A three-helix minibinder against a copper amine oxidase-like protein, worked swap by swap

The target is a copper amine oxidase-like N-terminal domain-containing protein from Flavobacteriaceae, and the sequence shown may be only one domain of it. Every structure, contact and outcome below is a model's prediction; none has been observed in an experiment.

Target sequence: MSIISIKAIVDVVAVLSNNTLEKNLYLMDNNKLNGSDKEGTANLETAIEKGDELVWSAFGLEVESYVEINTIKVNKTYVTQPVKSYYDGTNIPFWTATVLKAPAKKLGYTIDFNVGDTKTVFSVTNGPSIKSIIKKK

The binder is a 64-residue minibinder with three helices.

Starting design: MDAIEEMLMSFVDIFEERLGPMSPESREELASILERMLNEDDEEEVYREFVEALRRIRREARRR

Predicted complex (target, then binder):
Amino acid sequence: MSIISIKAIVDVVAVLSNNTLEKNLYLMDNNKLNGSDKEGTANLETAIEKGDELVWSAFGLEVESYVEINTIKVNKTYVTQPVKSYYDGTNIPFWTATVLKAPAKKLGYTIDFNVGDTKTVFSVTNGPSIKSIIKKK
Amino acid sequence: MDAIEEMLMSFVDIFEERLGPMSPESREELASILERMLNEDDEEEVYREFVEALRRIRREARRR
């Protein structure tokens, strides 16, 4: 069981100027050595294994820009429904879920973001994905 | 440079592309902050350091 941290970097100014997350969303995680790939894109492939804990958080590329994860939709056969929490003593949100089963093939999921304010939602549908870890000796 | 360091520096390049030129010192600082964020270490302190680093980087880029 590992804690897999997934961080979303959003260029809020560009998203609002171009009205799209396309090429303005950058994802990374801490599981590169176990098979995660395509970091620095909206198509991050996160390697997971049964019992892993997933942690998502988002932040803006510019200091005074607003972005927050609105919701995360992932197939519940593989991952519990992500729930929102806050880091202790802060107003910084993060989302957590537990891996129930690793998928046999890469499986896309959806992240919805509030960008610019709490009412404006942009979605990345089937951009990011989960997949099984690379098993090595 | 190992795979994790290479990943971190590729993200630093993204920040530099969007925010403007960064000194080698600022690049190293941002890489360290990103790594700590990924490790879920000292979340409040690291977030504050991130904000302060971005402000410094922005000022630095404007002078170049």

In the starting model, all three helices meet the target. On helix 1, the binder's Phe11 lies among target residues Ile9, Tyr26, Leu27, Met28, Glu39 and Gly40, while its Arg18 forms a salt bridge with target Asp11 and hydrogen bonds around target Lys23, Asn24 and Tyr26. On helix 2, binder Leu38 sits over target Lys7, Met28, Asp29 and Asn30. In the loop that follows, binder Glu40 forms a salt bridge with target Lys7. Helix 3 runs past target Phe59, Tyr87, Ile92 and Val63. Each variant below is compared with the running best, which at first is this starting design.

Q: The first swap is F50V, on helix 3. The binder's Phe50 rests against target Phe59, ring near ring. Can a smaller, branched side chain do the same work?

A: No; the variant scores far below the running best, and Phe50 stays. Val50 has no lasting contact with the target, and binder Glu40 loses its salt bridge with target Lys7 and its contacts with target Ser5. Valine is probably too small to replace the aromatic ring here.

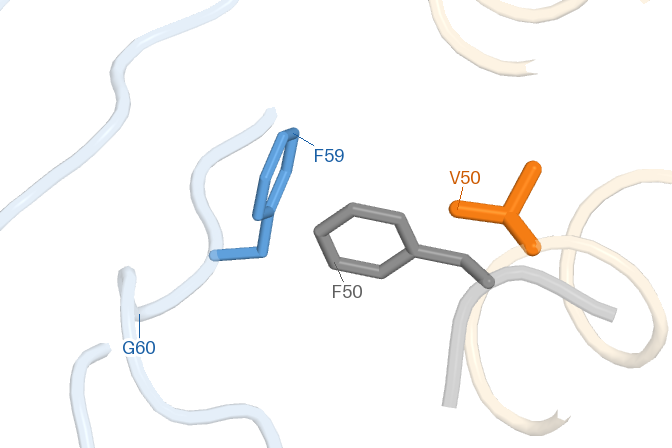
Close-up of F50V, with the old side chain in gray, the new one in orange and target residues Phe59 and Gly60 in blue. Here and below, any dashes link polar atoms that lie close in one sampled model; some don't hold up in repeat predictions, and the text doesn't count them.

Q: V51D puts a charge next door on helix 3. The binder's Val51 only grazes target Val63. What does an acid do in its place?

A: It scores above the running best, so V51D is carried forward. Asp51 grazes target Val63 much as valine did, and no other contact changes. The contacts do not explain the gain.

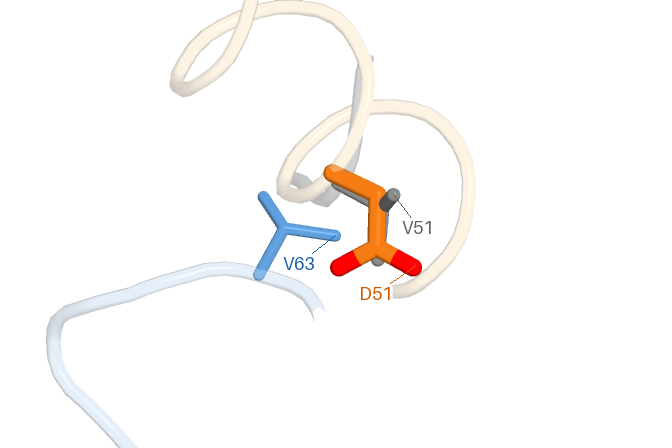
Close-up of V51D beside target residue Val63.

Q: R18Q removes a charge from helix 1. The binder's Arg18 forms a salt bridge with target Asp11, hydrogen bonds to target Asn24, Tyr26 and the backbone of Lys23, and lies against target Leu61. Is a polar but neutral side chain enough?

A: The variant scores below the running best, and Arg18 stays. Gln18 makes only slight contact with target Tyr26. The likely reason is charge: glutamine cannot form a salt bridge with target Asp11.

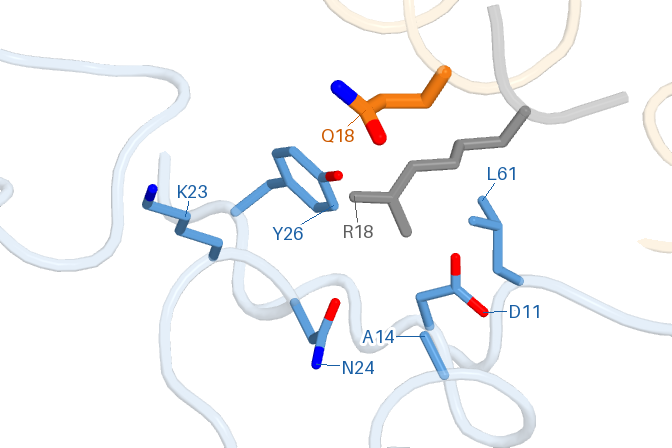
Close-up of R18Q with target residues Asp11, Ala14, Lys23, Asn24, Tyr26 and Leu61.

Q: L38A trims helix 2. The binder's Leu38 covers target Lys7, Met28, Asp29 and Asn30, and its backbone hydrogen-bonds to target Asn30. How much depends on the side chain?

A: A great deal, by this prediction: the variant scores far below the running best, and Leu38 stays. The model does not place Ala38 reliably, so its contacts cannot be read. Losing most of a greasy side chain is a plausible cause.

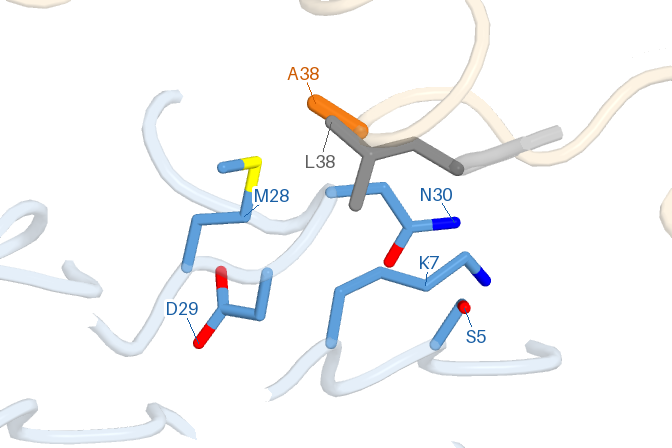
Close-up of L38A with target residues Ser5, Lys7, Met28, Asp29 and Asn30.

Q: E43D keeps the charge on helix 3 but shortens the side chain. The binder's Glu43 lies against target Tyr87. Does the shorter acid serve as well?

A: It scores far below the running best, and Glu43 stays. Asp43 loses target Tyr87 and has only a marginal contact with target Ile92, while binder Glu40 loses its salt bridge with target Lys7 and its contacts with target Ser5. Aspartate is probably too short to reach the tyrosine.

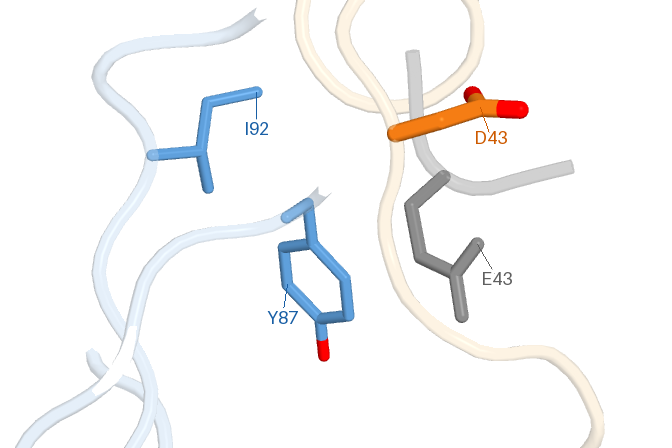
Close-up of E43D with target residues Tyr87 and Ile92.

Q: E43L changes the same position from charged to greasy. The starting point is again Glu43 against target Tyr87. Would a nonpolar side chain suit that aromatic neighbor better?

A: This one scores below the running best too, though not by as much as the aspartate, and Glu43 stays. Leu43 keeps target Tyr87, and binder Met37, Glu44 and Leu54 gain contacts with target Met28, Ile92 and Leu61. Only Glu40's packing against target Tyr87 is lost, so the contacts give no clear reason for the drop.

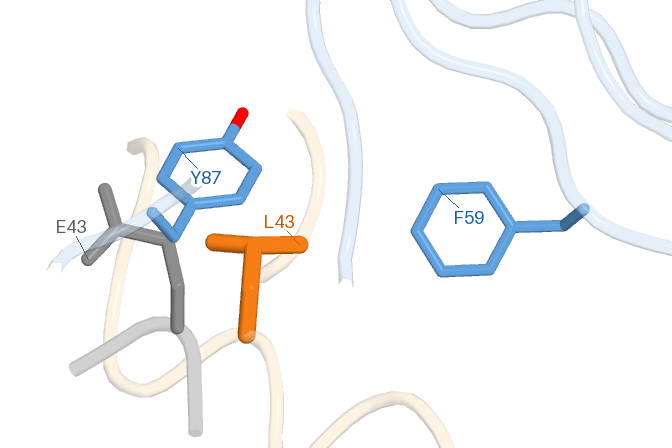
Close-up of E43L with target residues Phe59 and Tyr87.

Q: L38T returns to helix 2, where the binder's Leu38 covers target Lys7, Met28, Asp29 and Asn30. Can a small side chain carrying a hydroxyl group stand in?

A: It scores far below the running best, as alanine did, so Leu38 stays. Thr38 is not placed reliably either. Both failures fit a need for a larger nonpolar side chain, though this is an inference without readable contacts.

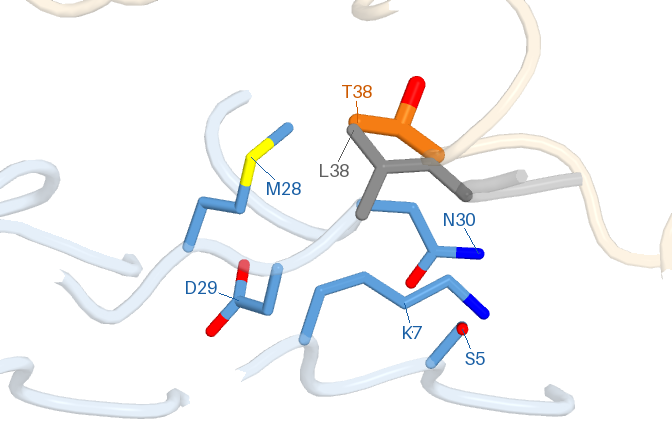
Close-up of L38T with target residues Ser5, Lys7, Met28, Asp29 and Asn30.

Q: E40F replaces an acid in the loop with an aromatic ring. The binder's Glu40 forms a salt bridge with target Lys7, hydrogen-bonds to target Ser5 and Tyr87, and touches target Val55. Could a ring make up for all that?

A: The variant scores far below the running best, and Glu40 stays. Phe40 does find target Ile3, Ser5 and Val55, and binder Glu43 picks up a salt bridge with target Lys7, but binder Arg58 loses its own with target Glu62. Phenylalanine's lack of charge and hydrogen-bonding groups is the likely problem.

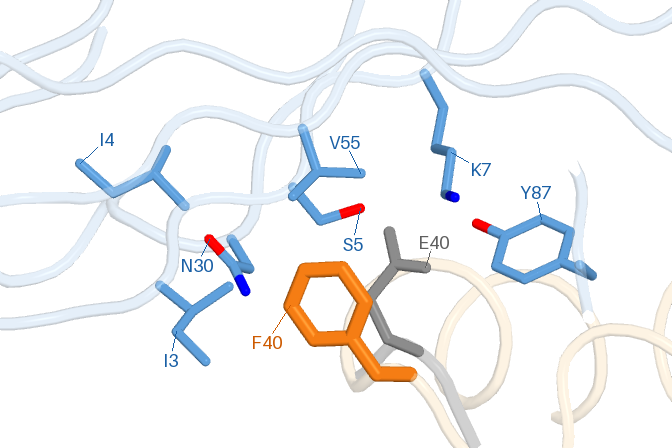
Close-up of E40F with target residues Ile3, Ile4, Ser5, Lys7, Asn30, Val55 and Tyr87.

Q: E43M tries a long, flexible, nonpolar side chain on helix 3, where the binder's Glu43 touches target Tyr87. Leucine and aspartate have both been tried here. Where does methionine land?

A: Above the running best, so E43M joins V51D. Met43 still touches target Tyr87, and binder Met37 and Glu44 gain target Met28 and Ile92, as they did with leucine. Unlike with leucine, binder Tyr47 also gains a hydrogen bond to the backbone of target Ala58. Methionine's flexibility may let it fit where branched leucine does not.

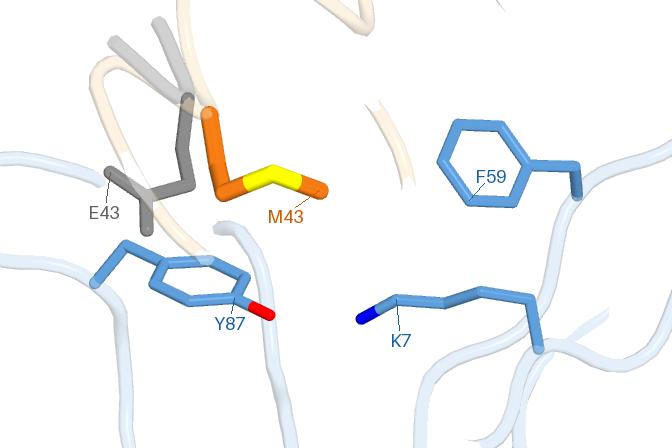
Close-up of E43M with target residues Lys7, Phe59 and Tyr87.

Q: F11G strips a side chain from helix 1. The binder's Phe11 touches target Ile9, Tyr26, Leu27, Met28, Glu39 and Gly40. What remains without it?

A: Little at that spot: the variant scores far below the running best, and Phe11 stays. Gly11 makes no lasting contact, and binder Leu34 and Met37 both lose target Met28. Glycine has no side chain to cover this surface, which probably accounts for the loss.

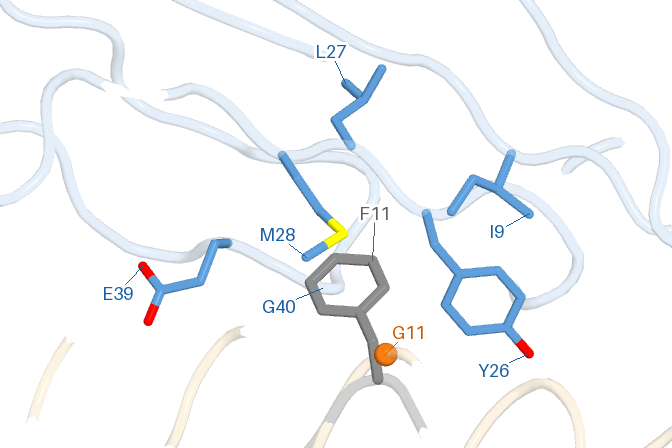
Close-up of F11G with target residues Ile9, Tyr26, Leu27, Met28, Glu39 and Gly40.

Q: F11V is a milder cut at the same place, where the binder's Phe11 touches those same six target residues. Is a small nonpolar side chain enough?

A: It scores above the running best, and F11V is carried forward. Val11 itself keeps only target Glu39, but binder Met7, Ile14 and Phe15 gain target Lys32, Gly40 and Tyr26, while binder Ile4, Arg18 and Leu54 each lose a contact. Perhaps a modest nonpolar side chain suffices here and lets its neighbors settle closer.

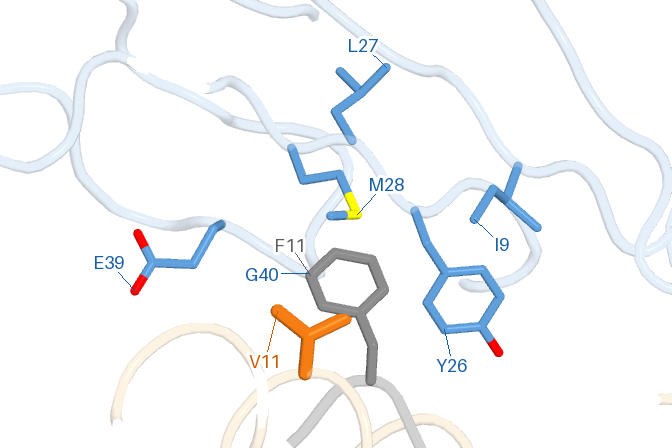
Close-up of F11V with target residues Ile9, Tyr26, Leu27, Met28, Glu39 and Gly40.

Q: I4M sits near the start of helix 1, where the binder's Ile4 now touches target Leu33. Does a longer nonpolar side chain change anything?

A: Hardly; it scores level with the running best, and Ile4 stays. Met4 trades target Leu33 for target Asn30. One contact for another is consistent with a flat result.

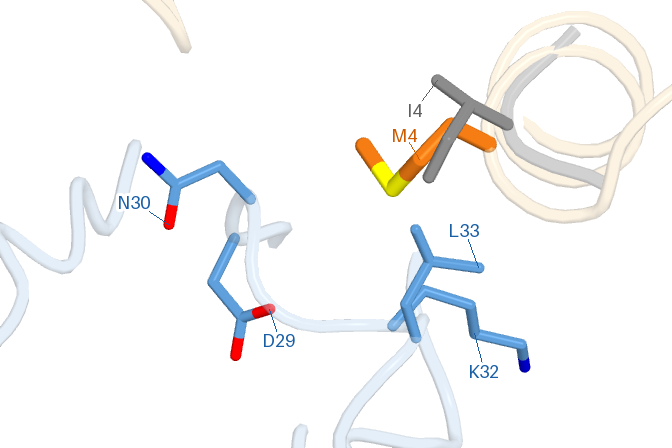
Close-up of I4M with target residues Asp29, Asn30, Lys32 and Leu33.

Q: Y47R swaps a ring for a positive charge on helix 3. The binder's Tyr47 hydrogen-bonds to the backbone of target Ala58 and lies against target Ala58, Phe59 and Ile92. Is the ring essential?

A: Apparently not, since the variant scores about even with the running best; Tyr47 stays. Arg47 keeps the hydrogen bond and target Ile92. Arginine is long and polar enough to do part of tyrosine's job, which may be why little changes.

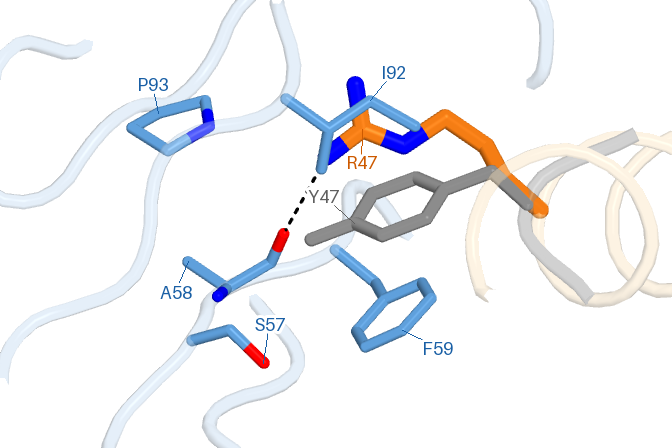
Close-up of Y47R with target residues Ser57, Ala58, Phe59, Ile92 and Pro93.

Q: L8N and I14T arrive together on helix 1. The binder's Leu8 just brushes target Met28, while Ile14 touches target Tyr26 and Gly40. What happens when both turn polar?

A: The pair scores below the running best, and neither swap is kept. Asn8 still brushes target Met28; Thr14 keeps target Tyr26 but loses Gly40. Reduced greasy character may be to blame, but the two effects cannot be separated.

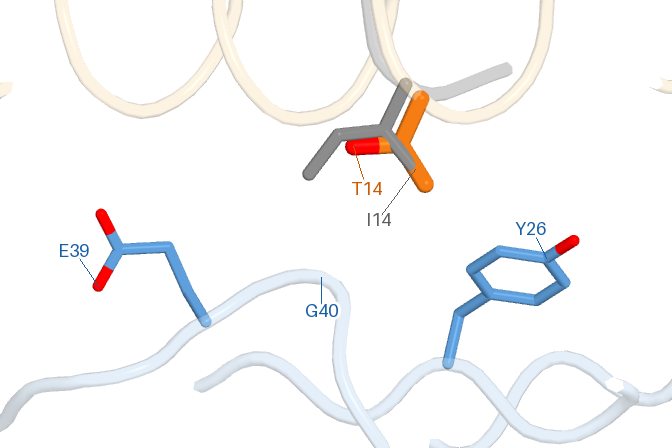
Close-up of I14T with target residues Tyr26, Glu39 and Gly40.

Q: L54F enlarges a side chain on helix 3. The binder's Leu54 touches target Leu61. Does a bigger nonpolar group help?

A: The variant scores below the running best, and Leu54 stays. Phe54 still touches target Leu61, but binder Leu19 loses that residue, Arg58 loses its hydrogen bond to the same residue's backbone, and Arg55 loses a salt bridge with target Glu64. The larger ring may be crowding its neighbors.

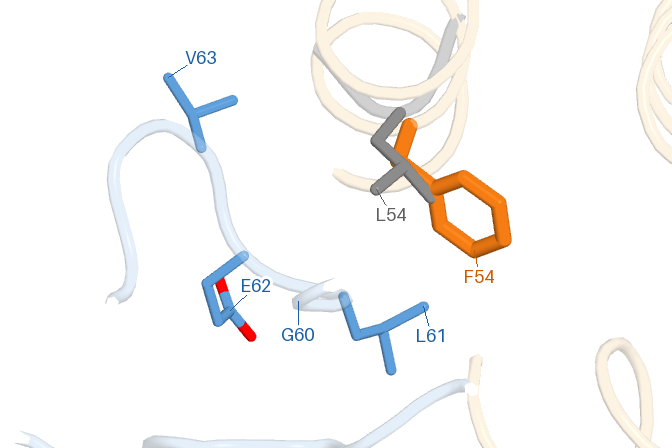
Close-up of L54F with target residues Gly60, Leu61, Glu62 and Val63.

Q: L19A shortens a side chain on helix 1. The binder's Leu19 also meets target Leu61. Can it be spared?

A: The variant scores below the running best, so Leu19 stays. Ala19 has no lasting contact with the target, and binder Phe15 loses target Leu61 as well. Alanine is probably too small to reach this nonpolar neighbor.

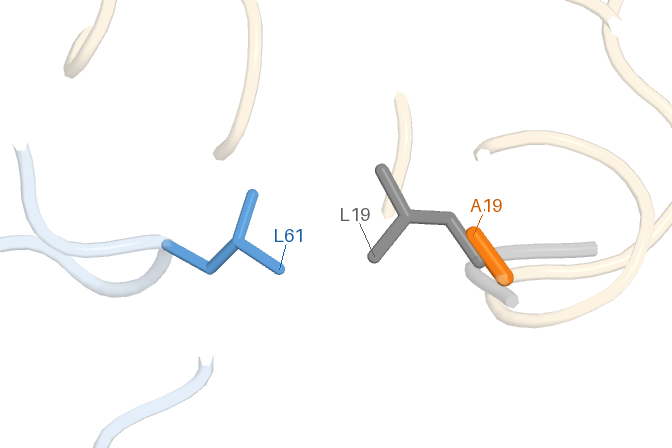
Close-up of L19A with target residue Leu61.

Q: L34M exchanges one nonpolar side chain for another on helix 2, where the binder's Leu34 touches target Met28. Is the shape important?

A: Not visibly: the score matches that of the running best, and Leu34 stays. Met34 keeps target Met28, and binder Val11 gains target Gly40. The two side chains are similar in size and polarity, which fits the result.

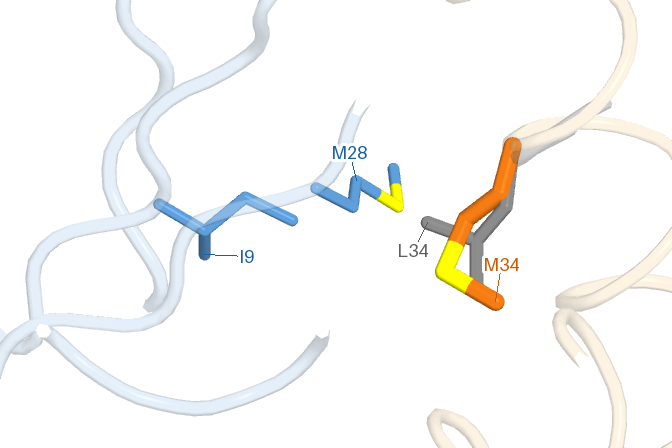
Close-up of L34M with target residues Ile9 and Met28.

Q: I4Y and F15L come as a pair on helix 1. The binder's Ile4 touches target Leu33, and Phe15 touches target Ile9, Tyr26 and Leu61. What does moving the aromatic ring from one position to the other do?

A: The pair scores above the running best, and both swaps are carried forward. Tyr4 touches target Asn30 as well as Leu33, while Leu15 keeps only target Tyr26. Binder Arg18 regains target Leu61, and Val11 gains target Met28. Tyrosine's larger, partly polar ring may suit the Asn30 and Leu33 surface, but neither swap is tested alone.

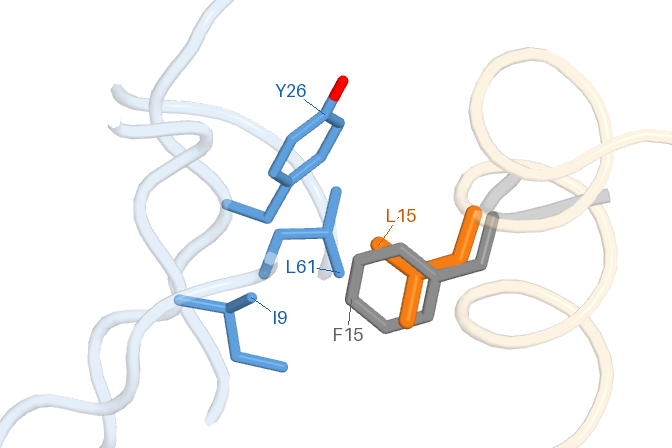
Close-up of F15L with target residues Ile9, Tyr26 and Leu61.

The last running best is the overall best. It carries I4Y, F11V, F15L, E43M and V51D, and it scores far above the starting design in the predictions.

Final design: MDAYEEMLMSVVDILEERLGPMSPESREELASILERMLNEDDMEEVYREFDEALRRIRREARRR

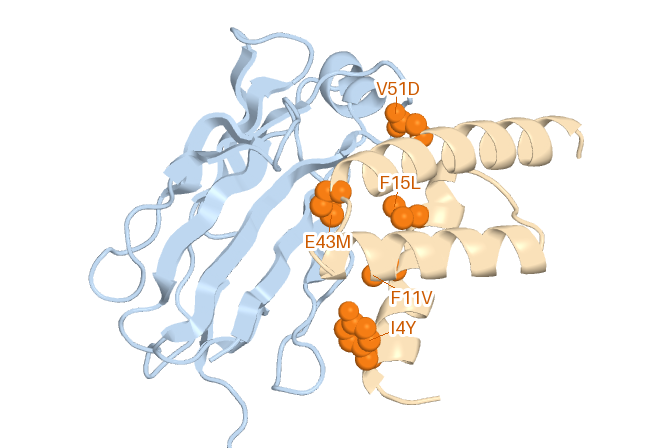
The whole final complex, with the target in pale blue, the binder in pale orange and the side chains that differ from the start as orange spheres.

What does this target want from a binder? The predictions favor a mostly nonpolar face anchored by a few well-placed charges. Leu38 should stay a sizable nonpolar residue over target Lys7, Met28, Asp29 and Asn30, since alanine and threonine both fail badly. Phe50 should keep its ring against target Phe59, and Leu19 and Leu54 suit target Leu61 better than a smaller or a bulkier side chain, respectively. Among the charges, Glu40 serves target Lys7, Ser5 and Tyr87, and Arg18 serves target Asp11 and its surroundings; neutral replacements lose ground at both.

Size needs care. Position 11 favors valine over phenylalanine but does not tolerate glycine. Position 43, beside target Tyr87, favors methionine over glutamate, leucine and especially aspartate. Positions 34 and 47 are more forgiving of the swaps tried. Tyr4 with Leu15 is favored as a pair, and polar residues at 8 and 14 are disfavored as a pair, so the share of each is unknown. Asp51 is favored for reasons the contacts do not show. The things to avoid are emptying the nonpolar contacts, neutralizing Glu40 or Arg18, and assuming that a bigger side chain always covers more.